# Reshaping a minibinder's interface with an HD domain-containing protein

The target is an HD domain-containing protein from Actinomycetota.

Target sequence: MTAVAVTSHPVIEVVLSRHRAALGADETTYRHHVYRCANYQSALLGADLPDAAALAWAVHDLGIWTAGTFDYLAPSAALVDGFAAELGIAEPDLARTMVFDHHGVRPRADRLVETFRIADRVDVSHGLLRSGLDAAFVRAVVERFPYRGFHRFLVRSAVRHGVRHPVRPLPMLRW

Starting minibinder sequence: DDDDGDELIDEIVEFIKDASKDEENFFANVLALERLVEKLSDEQIDRLLDRLAEEDFDENNPFLIFYLIVIQAFRED

Modelled complex:
Amino acid sequence: MTAVAVTSHPVIEVVLSRHRAALGADETTYRHHVYRCANYQSALLGADLPDAAALAWAVHDLGIWTAGTFDYLAPSAALVDGFAAELGIAEPDLARTMVFDHHGVRPRADRLVETFRIADRVDVSHGLLRSGLDAAFVRAVVERFPYRGFHRFLVRSAVRHGVRHPVRPLPMLRW
Amino acid sequence: DDDDGDELIDEIVEFIKDASKDEENFFANVLALERLVEKLSDEQIDRLLDRLAEEDFDENNPFLIFYLIVIQAFRED
């Protein structure tokens, strides 16, 4: 059983603390989602999580709160460059690509982009789609970082968006 | 061993297979799935998820992924 390796990451903590007010009541739900995904991607890579990926995780859904929209990929990606410059993080283009493509329908060629996409899918599917991750490991990650209503939040957000935009109910999907 | 829930679980599995091919009615399918799943206990939801794990779904299908989210939203954390 692989241990839960990412329990506090300096890049993630800087970004989340900066957005605590915007996240409000959702802060713990989002924090746990970020850390679950960070652990899944690190396990899929078989290596320590690069700082560009940690930054990408921390910002990847923040547009939901900062721009108030379920069309959140562009507002989320827009946060990358400022933090990358502030924290001295290399490869901001790659971090933006991870954010833009994490709901992509098709597999991606870049290993960081693809493992980022798959890690989010593991979490969004409540661990049903494990993509080769050990079931005991996924349970350990969830035990350390409980969902805290993450999936209910996603459904409520999508229903609210679909009522307002019935033609494009899942605007975050990239074809 | 006397389990009326298995018929409902089978119904939901077939609904998801059909709904995954029906992009035009995604929102209506979400609402219909919610009505089916709200009838299930946490134990029945766990059995449903086990049954779905046995299906040969396209894991890249975004509508399937969202229907899985809907089911699990009724599961208490």

All structures and outcomes here are computed rather than measured, with each effect judged by comparing predicted interfaces.

## The helix 2 phenylalanines and the chain ends

In the F27L+P62L+D77S mutant, the binder's predicted hold on the target is weaker than in the starting design, which is the initial reference. There, binder F27 in helix 2 rests against target V159, G162 and V163, binder P62 in helix 4 meets target V105 and L173, and the terminal D77 only grazes the target. The mutant cannot be placed reliably, so its contacts are unknown. Losing the aromatic ring or the rigid proline could each spoil the fit.

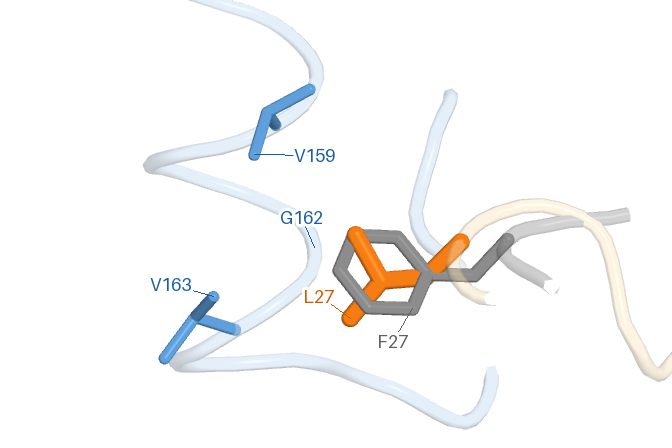
F27L is shown with target V159, G162 and V163, with the old side chain gray, the new one orange and target residues blue. In every panel, a dashed line is a polar contact in that particular model; the text goes by what most predictions agree on, which may be fewer bonds.

As a result of D1S+R75N, predicted affinity decreases, and no dependable binding arrangement emerges. Both substitutions remove a charge from a terminal loop. Binder D1 has no lasting contact and binder R75 only brushes target R152, so the contacts do not explain the loss.

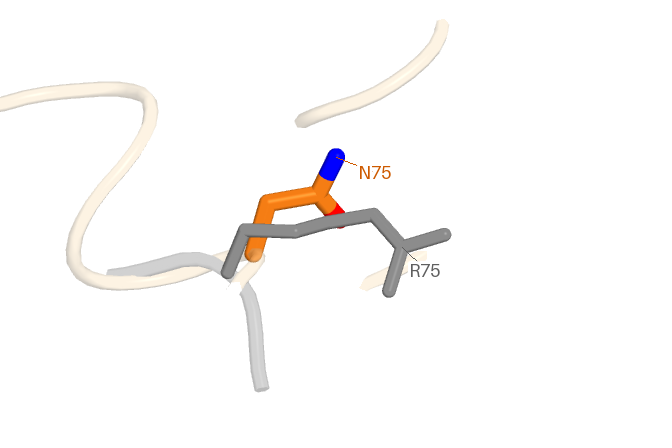
R75N is shown with no target residue near enough to draw.

Once F26Y+P62R+Q72R is in the sequence, affinity is expected to be lower. In the reference, binder F26 lies against target P169 and L170, while binder Q72, in helix 4, hydrogen bonds to target H126 and the backbone of target S125. The mutant's placement is uncertain. A hydroxyl or a charge on a nonpolar patch may be costly, as may extra bulk at position 72, but these effects cannot be separated.

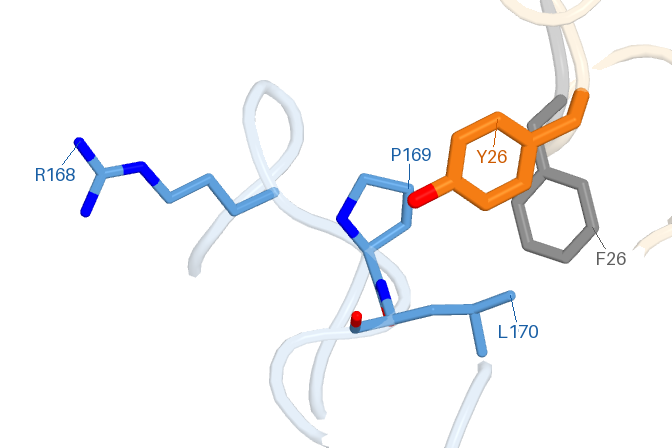
F26Y is shown with target R168, P169 and L170, with the mutant laid onto the reference pose.

Versus the reference, F26S+E76P is predicted to bind worse, and its position on the target is unresolved. Serine is too small to cover target P169 and L170 as binder F26 does. Binder E76 has no steady partner, though proline could still restrict its loop.

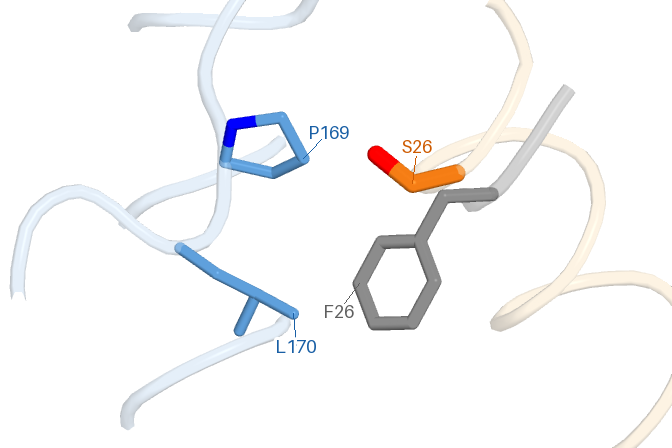
F26S is shown beside target P169 and L170.

## Helix 4 and the neighboring nonpolar patch

Mutant F63R, modelled against the target, shows a loss in affinity and has no reliable pose. Binder F63, early in helix 4, normally joins F26 in covering target L170. This single substitution suggests that a charged side chain is a poor partner for that leucine.

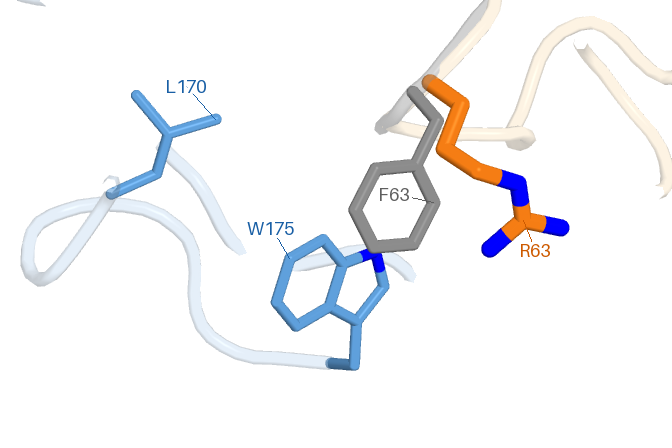
F63R is shown with target L170 and W175.

In the F26H+A73E mutant, the binder's computed hold is weaker, and its docking is uncertain. Histidine offers target P169 and L170 a smaller, more polar ring. Binder A73, late in helix 4, sits against target R152 and hydrogen bonds to it through the backbone. Glutamate could in principle pair with that arginine, but it may be too large for the spot.

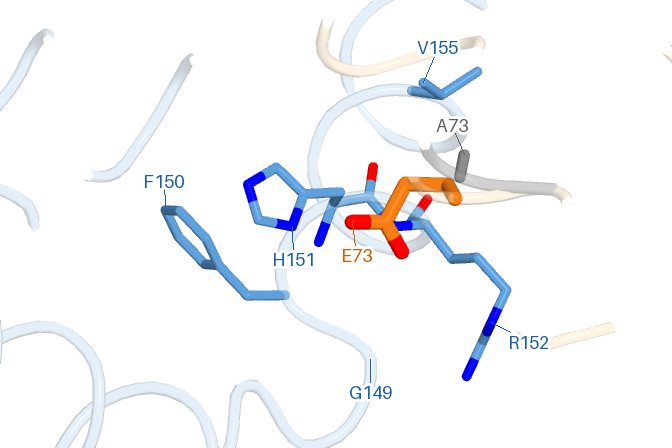
A73E is shown with target G149, F150, H151, R152 and V155, with the mutant laid onto the reference pose.

As a result of F26M+L49V+V70D, modelled affinity decreases, with no trustworthy pose to inspect. Binder V70 touches target V155, so aspartate would bring a charge against a nonpolar surface. Methionine also gives up the flat ring at position 26, and either change could be responsible. Binder L49, in helix 3, only skims target L128.

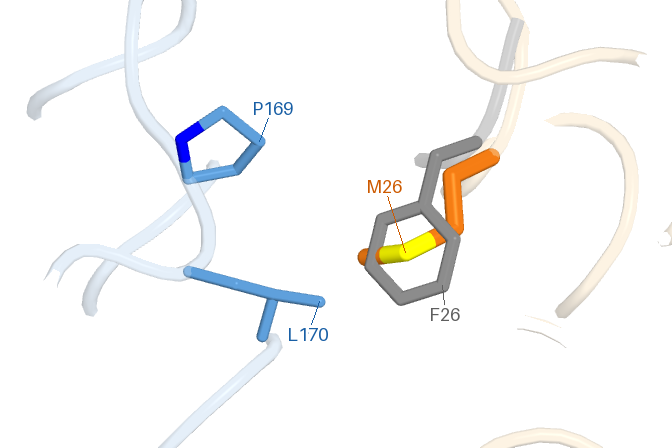
F26M is shown beside target P169 and L170.

Once L68Y+A73H+R75D is in the sequence, affinity is predicted to be lower, and the binder has no settled placement. Binder L68 lies against target L128 and L129, and binder A73 against target R152, so rings at these positions may crowd helix 4. The charge reversal at loop position 75 cannot be judged separately.

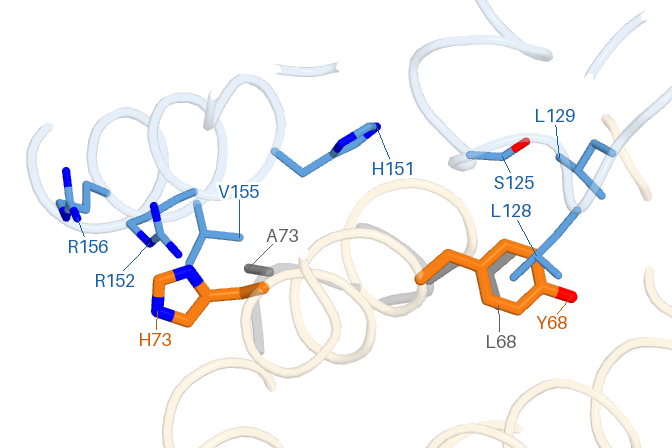
A73H and L68Y are shown with target S125, L128, L129, H151, R152, V155 and R156.

Versus the reference, A73S is predicted to bind about equally well. Binder S73 keeps both the packing and the backbone hydrogen bond with target R152, and it also touches target H151. A hydroxyl apparently fits without clear benefit, and the substitution is not kept.

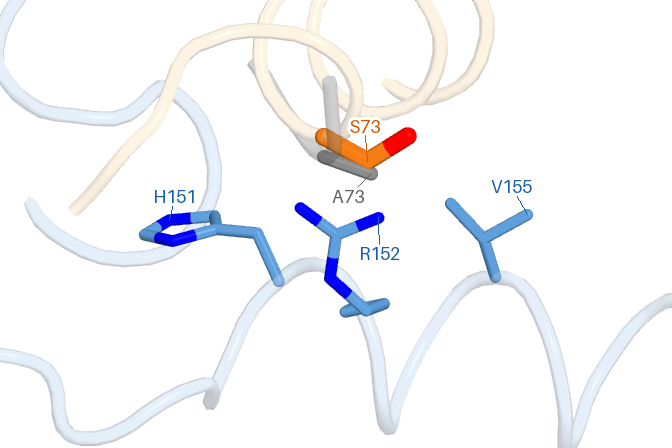
A73S is shown with target H151, R152 and V155.

Mutant F63V+E76S, assessed against the target, shows a predicted loss in affinity and cannot be positioned with confidence. Valine is nonpolar, but it is shorter than phenylalanine and less suited to a helix, so it may fail to cover target L170. The accompanying loop substitution could also contribute.

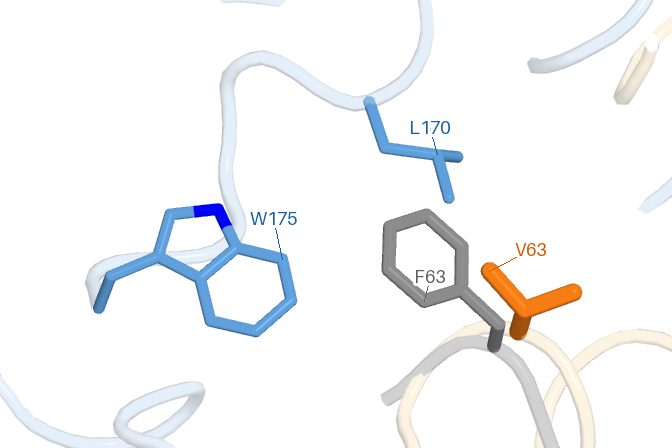
F63V is shown with target L170 and W175.

## Helix 4 along target residues 121 to 129

In the Q72S mutant, the binder's predicted hold on the target is stronger. Binder S72 gives up the hydrogen bonds to target S125 and H126 and nestles against target H126 and H151. Elsewhere, binder L68 gains contact with target S125, and binder F27 trades target V163 for P169. The smaller side chain may let the binder seat better, outweighing the lost bonds. This mutant replaces the starting design as the reference.

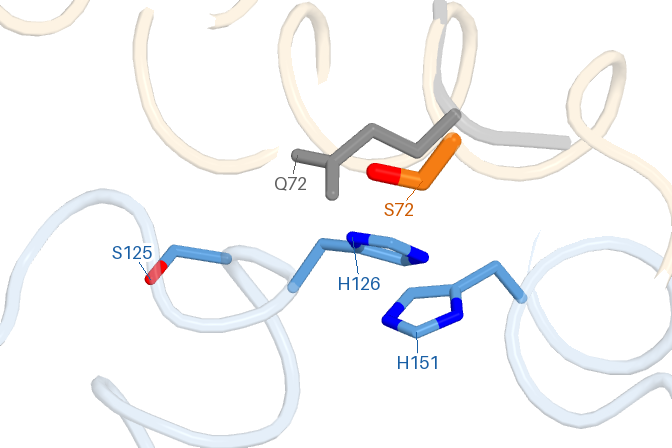
Q72S is shown with target S125, H126 and H151.

With A73S added to this reference, computed affinity holds about steady. Binder A73 now already touches target H151 and R152, and the serine version adds a backbone hydrogen bond to that arginine. The two small residues again seem interchangeable, and alanine stays.

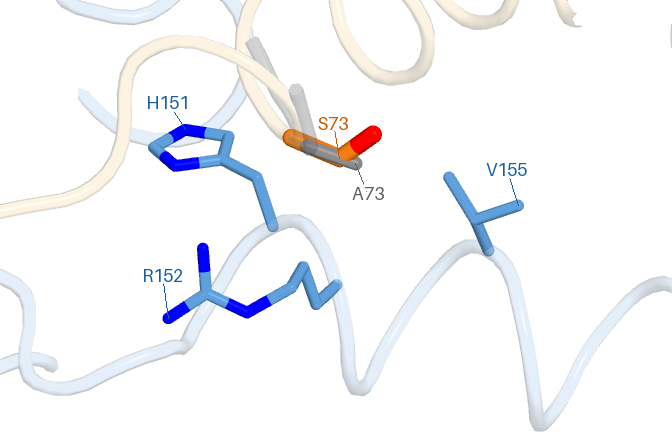
A73S is shown beside target H151, R152 and V155.

Once I65M+L68M is in the sequence, affinity is expected to be lower. Binder residue 65 shifts from target R121 to V124, S125 and L129, while binder residue 68 keeps target L128 but loses S125 and L129. Binder N60 gains contact with target V105 and loses its hydrogen bond to target R117. Flexible methionines may fill this stretch less snugly than the branched originals, which are retained.

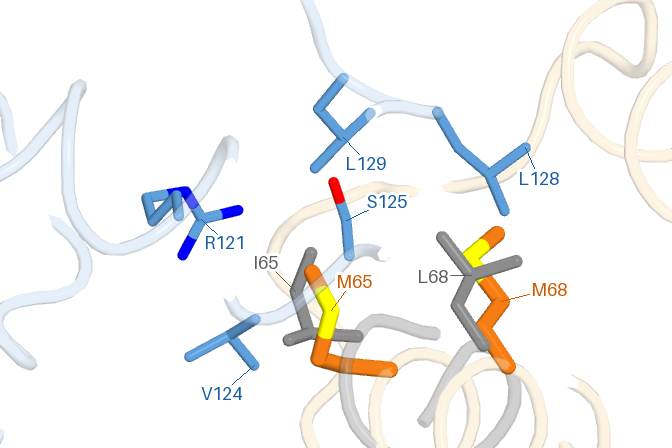
I65M and L68M are shown with target R121, V124, S125, L128 and L129.

## The C-terminal loop and the surrounding helices

Versus the reference, F27I+E76D is predicted to bind far better. Binder I27 keeps the contacts with target G162 and P169, and binder L31 now reaches target V159. Where E76 has no steady contact, binder D76 lies against target G149 and H151, hydrogen bonding to H151 and to the backbone of target F150, H151 and R152.

Those three residues begin a target helix, where exposed backbone NH groups suit a carboxylate, and the shorter aspartate plausibly caps that helix. Neither substitution is tested alone, so the credit remains shared. The gain comes despite lost contacts between binder N60 and target R117 and between binder L68 and target S125. Both substitutions join Q72S in the reference.

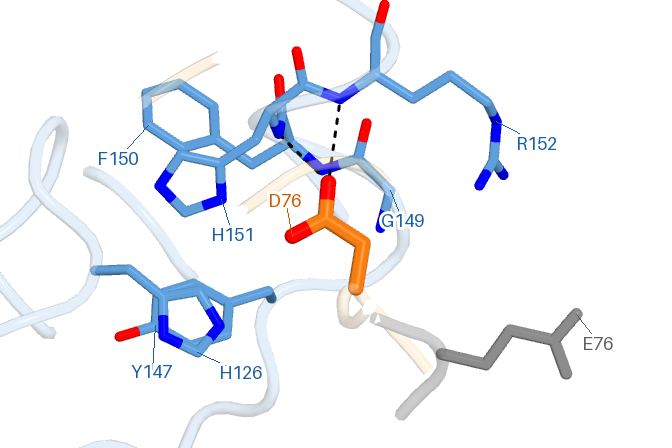
E76D is shown with target H126, Y147, G149, F150, H151 and R152, with the old binder laid onto the new pose.

Mutant D46S, modelled against the target, shows essentially no change in affinity. Neither side chain at this helix 3 position makes a lasting contact, which fits the neutral result. The reference keeps D46.

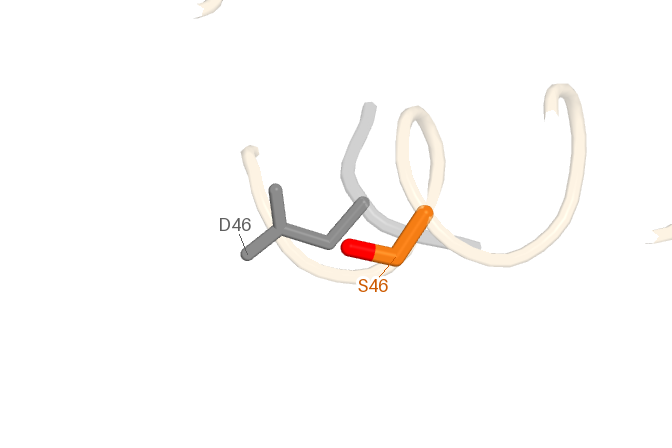
D46S is shown with no target residue close enough to draw.

In the L49K+I69T+R75D mutant, the binder's computed hold is stronger. Binder K49 touches target L128 as the leucine does, presumably through its hydrocarbon stem. Binder T69 keeps the isoleucine's contacts with target H151 and L154, and replaces packing against target V124 with a hydrogen bond to its backbone. Threonine suits such a mixed site because it carries both a methyl and a hydroxyl. At binder position 75, a glancing contact with target H126 becomes a hydrogen bond from the binder backbone.

Binder E59 and N60 also gain hydrogen bonds to target S131 and R117, respectively, and binder I65 reaches target V124. No single substitution can claim the gain, and all three pass into the reference. R75D also appears in an earlier, weaker-ranked mutant, a reminder that a group's result does not settle the worth of each member.

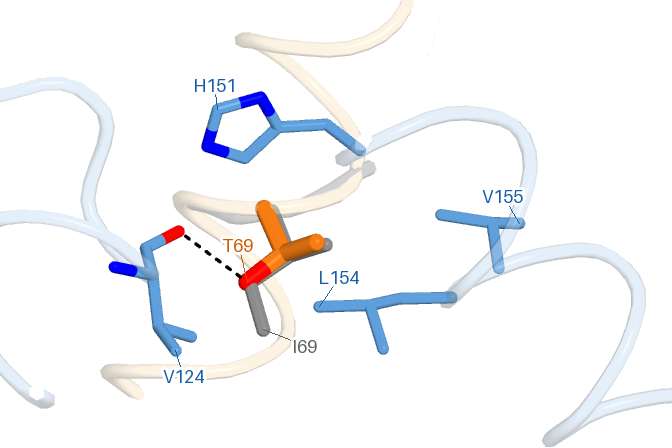
I69T is shown with target V124, H151, L154 and V155.

With D10N+L33I, predicted affinity holds at about the same level. These binder positions, in helices 1 and 2, have no steady target contact before or after, and neither substitution is carried forward.

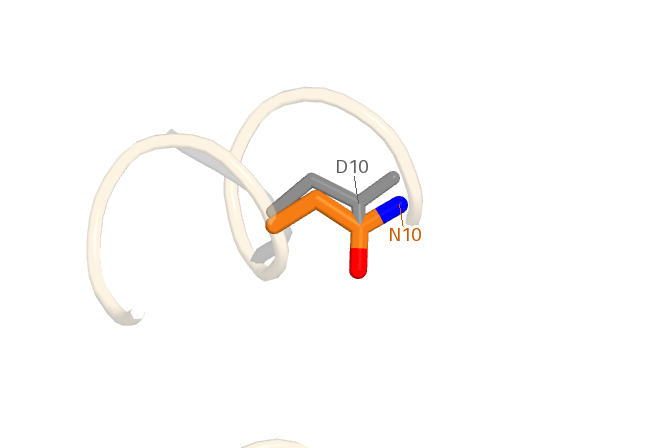
D10N is shown with no target residue within drawing range.

## The whole interface

The best design overall is F27I+L49K+I69T+Q72S+R75D+E76D. It is predicted to bind far better than the starting design, and its interface is modelled with confidence.

Final sequence: DDDDGDELIDEIVEFIKDASKDEENFIANVLALERLVEKLSDEQIDRLKDRLAEEDFDENNPFLIFYLTVISAFDDD

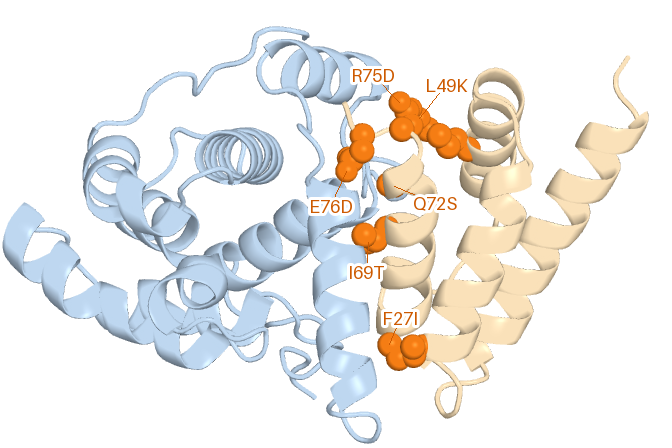
The final complex is shown with the target pale blue, the binder pale orange and the side chains that differ from the start as orange spheres.

The predictions favor a nonpolar face built from binder helices 2 and 4. Binder F26 and F63 cover target L170, P62 meets target V105 and L173, and F66, never varied, lies against target L154, V155 and A158. Branched I65 and L68 follow the target from R121 to L129. Position 27 can carry isoleucine instead of a ring, and position 49 accommodates lysine.

Around that face, the predictions favor well-placed polar groups. Binder E59 forms a salt bridge with target R121, and N60 hydrogen bonds to target R117 and R121, though neither is varied. Near target H126 and H151, short side chains do well: threonine at 69, serine at 72, and alanine or serine at 73. The favored tail carries aspartates at 75 and 76, the latter engaging the start of the target helix at F150.

The predictions argue against arginine at 63 and paired methionines at 65 and 68. Less certainly, because the evidence comes from mixed mutants, they discourage replacing F26 or P62, shrinking F63, putting a charge at 70, or adding bulk at 68, 72 or 73. The substitutions tried away from the interface, at 10, 33 and 46, offer no predicted benefit.